Biochemist: The site on the ribosome silencing factor from Bilophila mixes aromatic and aliphatic side chains with charged ones. How does a minibinder cover the greasy parts without stranding a charge away from water?

The target sequence is MTVLVKWLEESKARDIVALDVAGKSPCMDVVIVVTASSLRHAKSLADGLMEQCTKNNYEFLRMEGYQTGQWILADLNDIVVHIFQQDVRELFRIESLWKESPALYGEMPTVSPRRADPAGDEE

Our 89-residue starting binder is GLEALIQRAREAAERLRDAPEEEVEERVEEVREILEEIIEEARREGKEVRPLAPAADPENGNYAFILRVEQRIIGPLVNTREGTIELLQ

Computed backbone of the complex, before any changes:
């Protein structure tokens, strides 16, 4: 998990949040939600995730939504990664569905749009 | 079969997207019931099923119904306040 988050940061994914959902899901331990800056960037992140899985011996089970780039879901077995365009992420606020889960990385989005994500400052 | 249930779930999600406020709770239950039928039928057929994001935030009108059955990922994101839906397929 830490390797993937670091790679996502280096690849300029925005607003990275990793949530510990172990014990709340029978099939996964971590949900990662990120924002891509464009359709091309979202597809590049998805392609890079597949390469990182091979390099680091993570399972890569399935990817869906790649064609549109609006919302891409990558199923890595114990880790599920959601890649959104900004407007889609803001509309559905998918991470709020796990608002009771501890954050392993990043900060849950708030209604305070002027606040920069503190995780970005700590890098 | 599973395909017919998946199509019914998709249609139910579209009805939820379009539902007037007073009908939202009923439409949500319809989608949930079909998803449970999908899970039961997949397990009866010996197929792997993984609920990836079946969750709700009713205060903001956000619902996720994401399910992997074998090699397929089924599921919309729905916002009932904006009347919007996003599909993976």
């Amino acid at each position: 998990m830490t390797v993937l988050v670091k790679w996502l940061e280096e690849s300029k994914a925005r607003d990275i949040v990793a949530l510990d959902v172990a014990g709340k899901s029978p099939c996964m331990d971590v949900v990662i939600v990120v924002t891509a800056s464009s359709l091309r960037h979202a597809k590049s992140l998805a392609d890079g995730l597949m390469e990182q899985c091979t390099k680091n011996n993570y399972e890569f089970l399935r990817m869906e939504g790649y064609q549109t780039g609006q919302w891409i879901l990558a199923d890595l077995n114990d880790i599920v990664v959601h890649i959104f365009q900004q407007d889609v992420r803001e509309l559905f606020r998918i991470e709020s569905l796990w608002k009771e889960s501890p954050a392993l990385y990043g900060e849950m989005p708030t209604v305070s749009p002027r606040r920069a994500d503190p995780a970005g400052d700590e890098e | 079969g599973l395909e017919a249930l998946i199509q019914r779930a998709r249609e139910a999600a579209e009805r939820l997207r379009d539902a007037p406020e007073e009908e939202v709770e009923e439409r949500v239950e319809e989608v949930r019931e079909i998803l449970e039928e999908i899970i039961e039928e997949a397990r009866r057929e010996g197929k792997e099923v993984r609920p990836l994001a079946p969750a709700a935030d009713p205060e903001n009108g956000n619902y996720a119904f994401i399910l992997r059955v074998e090699q397929r990922i089924i599921g919309p994101l729905v916002n009932t306040r904006e009347g919007t839906i996003e599909l993976l397929q």

Structural biologist: We can compare each candidate with the working design, the best one so far. All structures and binding outcomes here are computed, not measured.

Biochemist: The first edit is T84R, in the binder's fourth strand. What does the threonine touch?

Structural biologist: That is unclear, since the starting binder has no reliable placement. The candidate is predicted to bind more tightly and becomes the working design. R84 rests against target L91, perhaps using its long hydrocarbon stem.

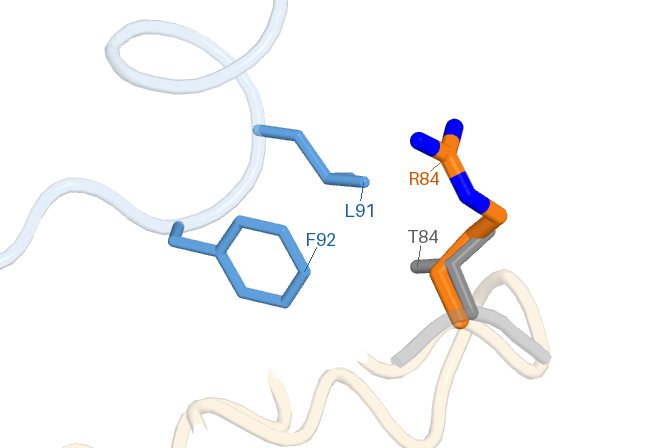
T84R near target L91 and F92, with the old side chain gray, the new one orange and target residues blue. Each close-up shows one of several predicted models, with close polar atoms joined by dashes; some don't hold up in repeat predictions, and the text doesn't count them.

Biochemist: What about L77F with L88V?

Structural biologist: L77, in the third strand, contacts target W71, F84, F92 and I94; loop residue L88 meets target E64, W71 and L73. The pair is strongly disfavored by the calculation and dropped. No convincing complex remains. Phenylalanine may be too bulky or valine too short, but their effects cannot be separated.

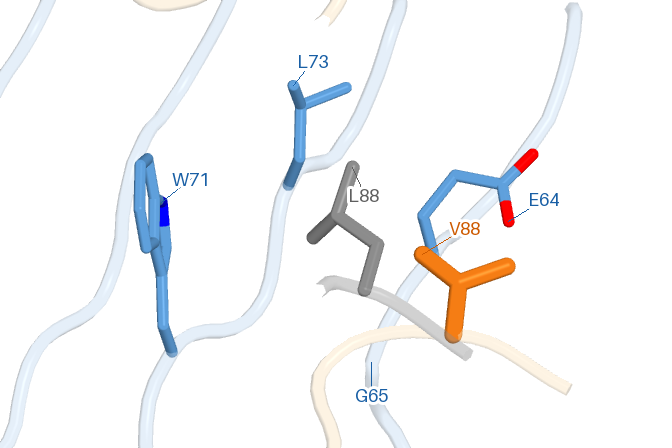
L88V beside target E64, G65, W71 and L73.

Biochemist: And A56S with L87F?

Structural biologist: A56, in the first strand, grazes target L97, and L87, in the fourth, grazes target W71. The edits are predicted to be neutral and are not kept. Both contacts stay marginal, which probably leaves the new hydroxyl and ring little to do.

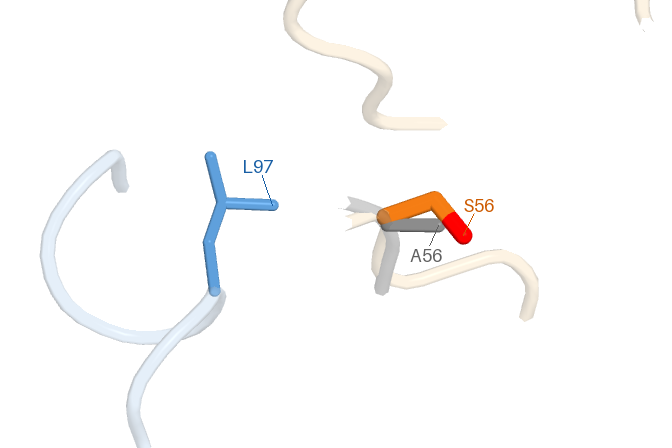
A56S near target L97.

Biochemist: In the second strand, what does R68V do?

Structural biologist: R68 forms a salt bridge with target D75. Valine outperforms it in silico and is kept. It packs against target R62, which gains a salt bridge from binder E48, while binder L52 reaches target V80. Removing a positive charge near that arginine may help, although binder R50 now brings another close.

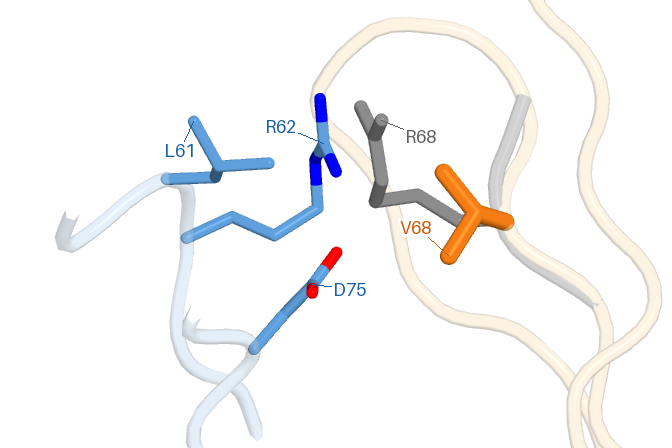
R68V with target L61, R62 and D75.

Biochemist: Next, P76V and I85V, in the third and fourth strands?

Structural biologist: P76 skims target W71, and I85 skims target F92. The calculation favors the pair, so both carry forward. The valines remain peripheral, but binder L52 gains target M28, and binder P54 gains target L97 and W98. Valine suits strands, so the sheet may settle differently.

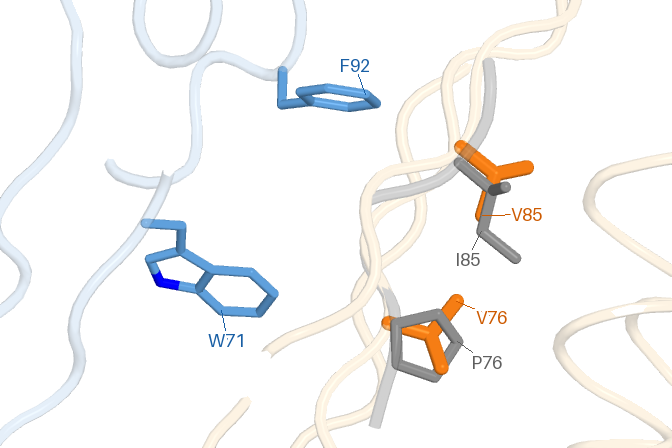
P76V and I85V near target W71 and F92.

Biochemist: How does the loop edit N60H fare?

Structural biologist: N60 has no consistent partner on the target. Predicted binding is essentially unchanged, and asparagine stays. Histidine finds no partner either, which plausibly explains the indifference.

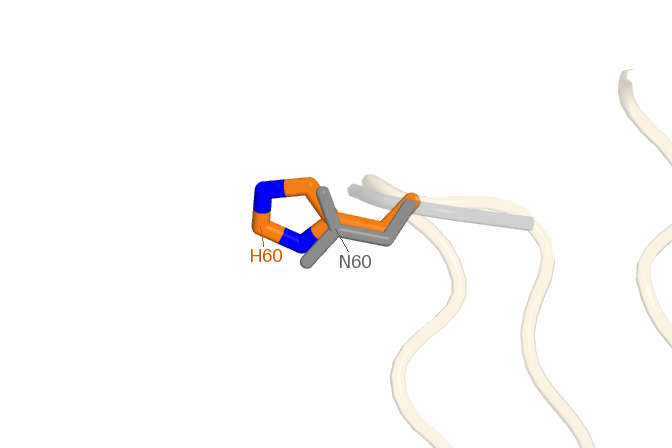
N60H, with no target residue near enough to draw.

Biochemist: Suppose we combine E48Q and A53L.

Structural biologist: Loop residue E48 now only brushes target R62, and first-strand A53 brushes target W98. This candidate is predicted to bind more weakly and is set aside. Q48 has no lasting contact. L53 packs against target I94 and W98, but binder P54 loses its packing. Leucine may displace its neighbor, or the lost charge may matter.

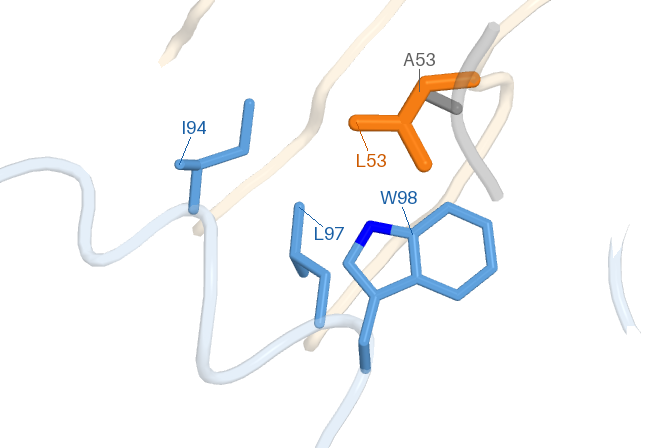
A53L among target I94, L97 and W98.

Biochemist: What happens with A64Y and Q89L?

Structural biologist: A64, in the second strand, lightly touches target L97, and terminal Q89 makes backbone hydrogen bonds with target T68. The combination is predicted to be strongly deleterious and is discarded. Y64 contacts target F92, I94 and L97, while L89 loses those hydrogen bonds. Binder L77 also loses target I94, so the ring may disrupt existing packing, though neither edit is tested alone.

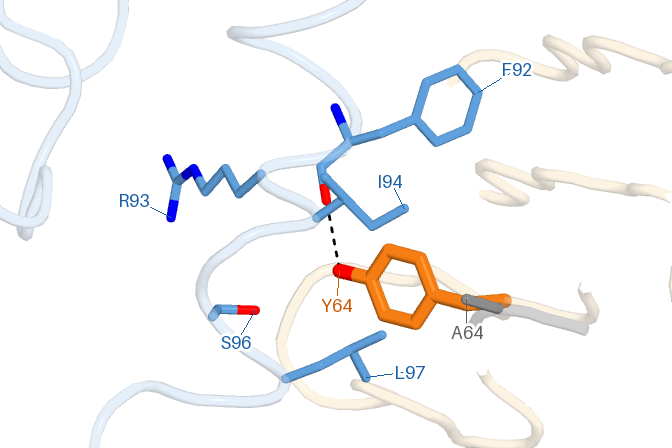
A64Y with target F92, R93, I94, S96 and L97.

Biochemist: And A64W with V76W?

Structural biologist: The old residues just reach target L97 and W71, respectively. This pair underperforms in silico and is not retained. W76 stays peripheral, while W64 meets target I94, S96 and L97 and hydrogen-bonds to the target F92 backbone. Again binder L77 loses target I94, suggesting that a large ring at 64 competes for space.

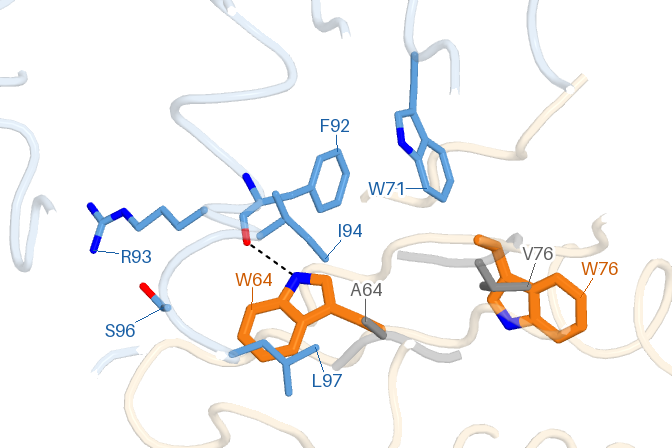
A64W and V76W with target W71, F92, R93, I94, S96 and L97.

Biochemist: What does the reversal V68R give?

Structural biologist: V68 lies against target R62. Restoring arginine is predicted to weaken binding, so valine stays. The salt bridge to target D75 returns, but it may not repay the cost of confining a flexible, charged side chain beside another arginine.

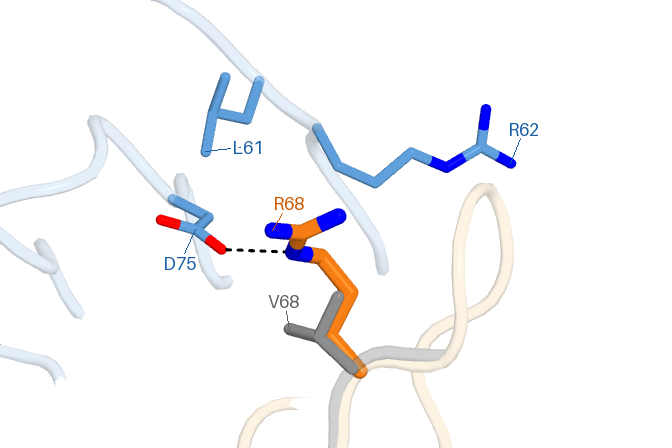
V68R with target L61, R62 and D75.

Biochemist: How about P54F with E86L?

Structural biologist: First-strand P54 contacts target L97 and W98; fourth-strand E86 contacts target W71, V88 and F92. The pair is predicted to be beneficial and joins the working design. L86 covers target W71 and F92, a surface that likely prefers hydrocarbon to carboxylate. F54 has no stable contact, but binder A53 and A55 take over target W98 and L97. Either edit could be responsible.

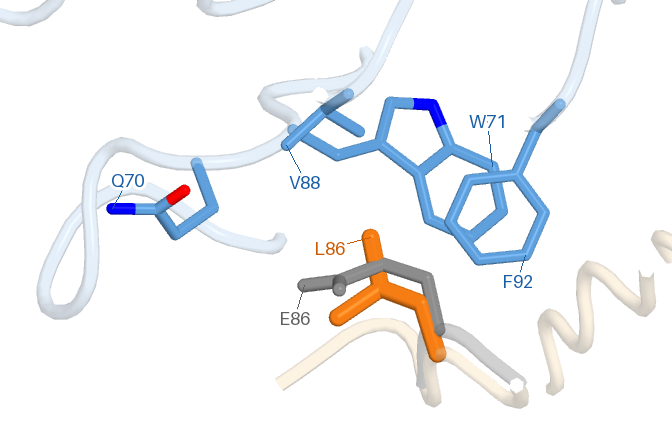
E86L beside target Q70, W71, V88 and F92.

Biochemist: Then N62L with R84S?

Structural biologist: Second-strand N62 hydrogen-bonds to the backbone of target L91 and F92, and R84 packs against both. The calculation finds little difference, so neither edit is adopted. L62 contacts target F92 and R93, and S84 keeps the arginine's partners. Packing may offset the lost hydrogen bonds, and position 84 apparently need not be charged.

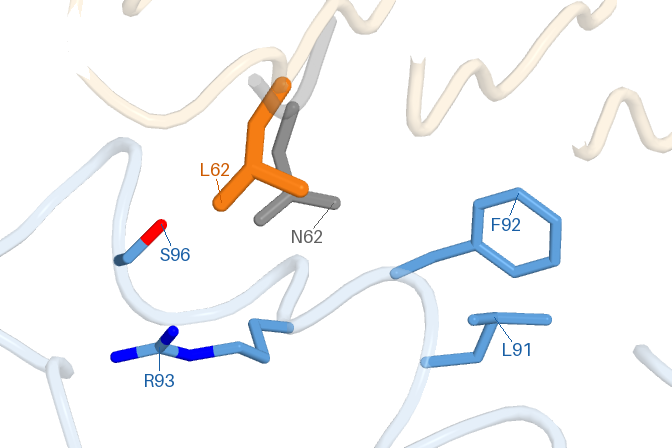
N62L near target L91, F92, R93 and S96.

Biochemist: And N62K alone?

Structural biologist: Starting from the same hydrogen-bonded asparagine, this is predicted to be neutral and is left out. Lysine retains only the packing against target F92, suggesting that those bonds add little net benefit.

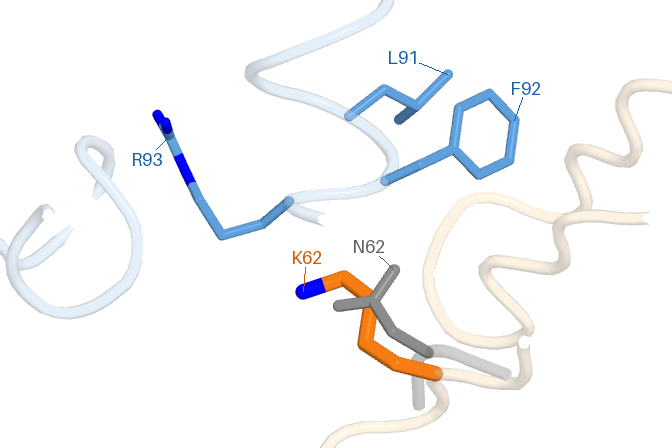
N62K near target L91, F92 and R93.

Biochemist: What does P51V do in the first strand?

Structural biologist: P51 sits against target C27. Modelled binding is about the same, and proline remains. Valine only grazes target S25 and C27, and binder E48 loses its salt bridge to target R62, so these contacts seem dispensable.

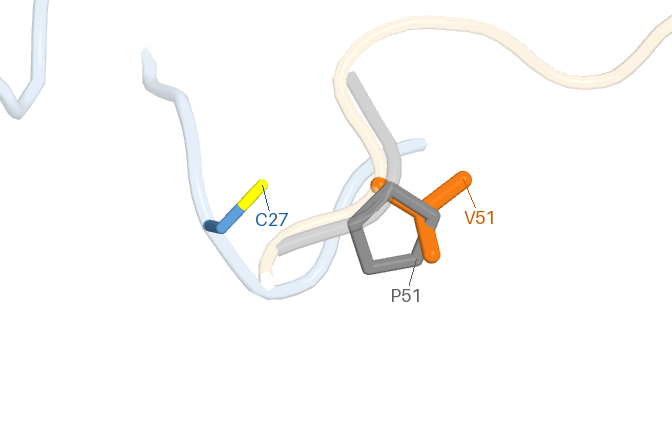
P51V beside target C27.

Biochemist: Consider R50N with Q89A.

Structural biologist: First-strand R50 lies near target R62, packs against target C27, forms a salt bridge with target D75 and hydrogen-bonds to the target N77 backbone. Q89 now merely skims target G65 and T68. The candidate is predicted to bind far more weakly and is rejected. N50 keeps only target C27, and A89 grazes target E64. Losing the arginine's polar contacts is the likelier cause, though Q89A could contribute.

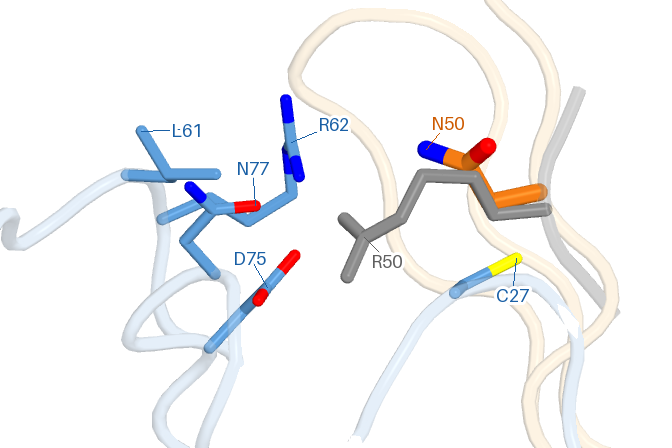
R50N with target C27, L61, R62, D75 and N77.

Biochemist: What about A55G with I73S?

Structural biologist: A55 rests on target L97, and third-strand I73 on target R62 and E64. The pair is favored by the calculation and carried forward. G55 makes little contact, while S73 hydrogen-bonds to target E64, and binder D57 gains a salt bridge to target R93. A hydroxyl plausibly suits that charged patch better than isoleucine, though glycine may also let the first strand adjust.

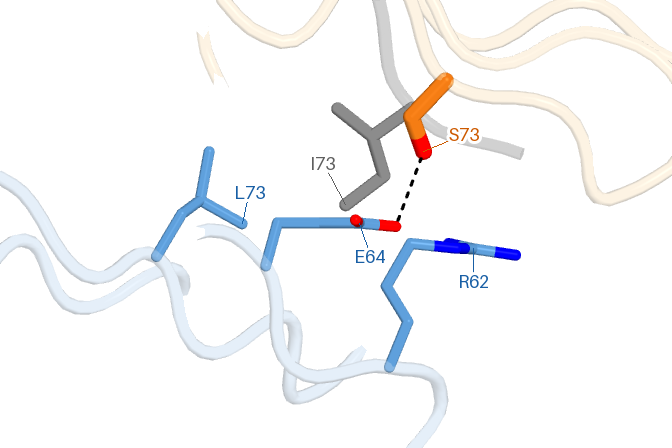
I73S near target R62, E64 and L73.

Biochemist: And the loop edits Q71H and E82L?

Structural biologist: Q71 brushes target R62, and E82 lies against target L91. The candidate ties with the working design in silico and is not kept. H71 has no persistent contact and L82 hardly reaches target L91, so the added hydrocarbon probably buries little.

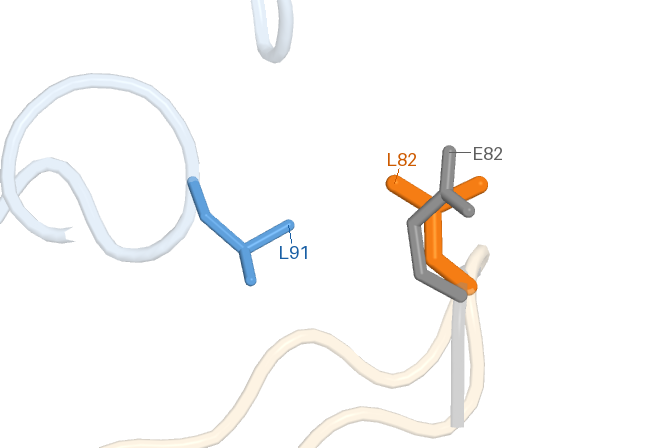
E82L near target L91.

Biochemist: How does F54Y fare?

Structural biologist: F54 now lightly touches target L97. Predicted binding hardly changes, so phenylalanine stays. Tyrosine makes the same glancing contact, and its hydroxyl appears to add nothing.

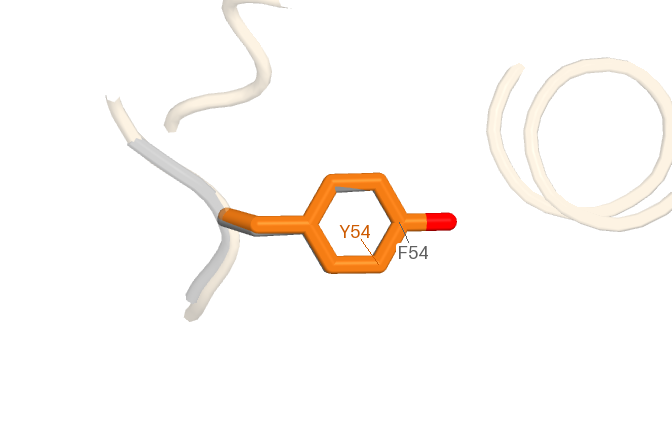
F54Y, with no target residue near enough to draw.

Biochemist: Which design is best overall?

Structural biologist: The one carrying P54F, A55G, R68V, I73S, P76V, T84R, I85V and E86L. It has a confidently modelled interface and is predicted to bind far more tightly than the start.

Its sequence is GLEALIQRAREAAERLRDAPEEEVEERVEEVREILEEIIEEARREGKEVRPLAFGADPENGNYAFILVVEQRSIGVLVNTREGRVLLLQ

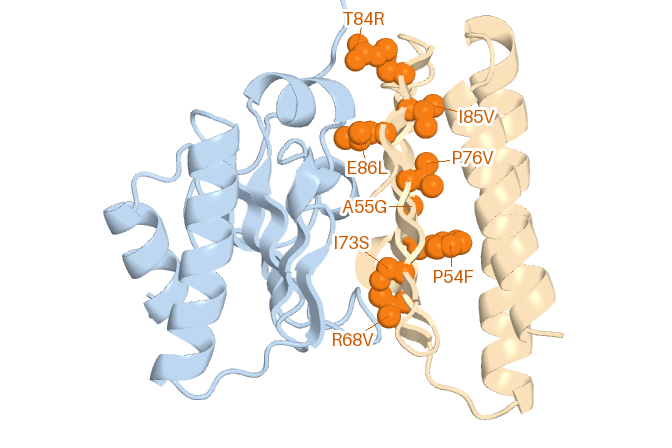
The final complex, with the target pale blue, the binder pale orange and side chains that differ from the start as orange spheres.

Biochemist: So what does this target want from a binder?

Structural biologist: The predictions favor aliphatic side chains around target W71, L73 and F92, supplied by binder I66, L77, L86 and L88, with binder N79 and R84 against target L91. At the charged patch, they favor arginine at binder position 50, paired with target D75, valine at 68 against target R62, and serine at 73 bonded to target E64. Binder D57 pairs with target R93 and K99, while small residues at binder positions 53 and 64 fit against target I94, L97 and W98.

They disfavor arginine at 68. Candidates that enlarge 53 or 64, remove R50, or change L77 and L88 together also fare worse, although that evidence comes from paired edits. A side chain's extra contacts are best weighed against the packing its neighbors lose.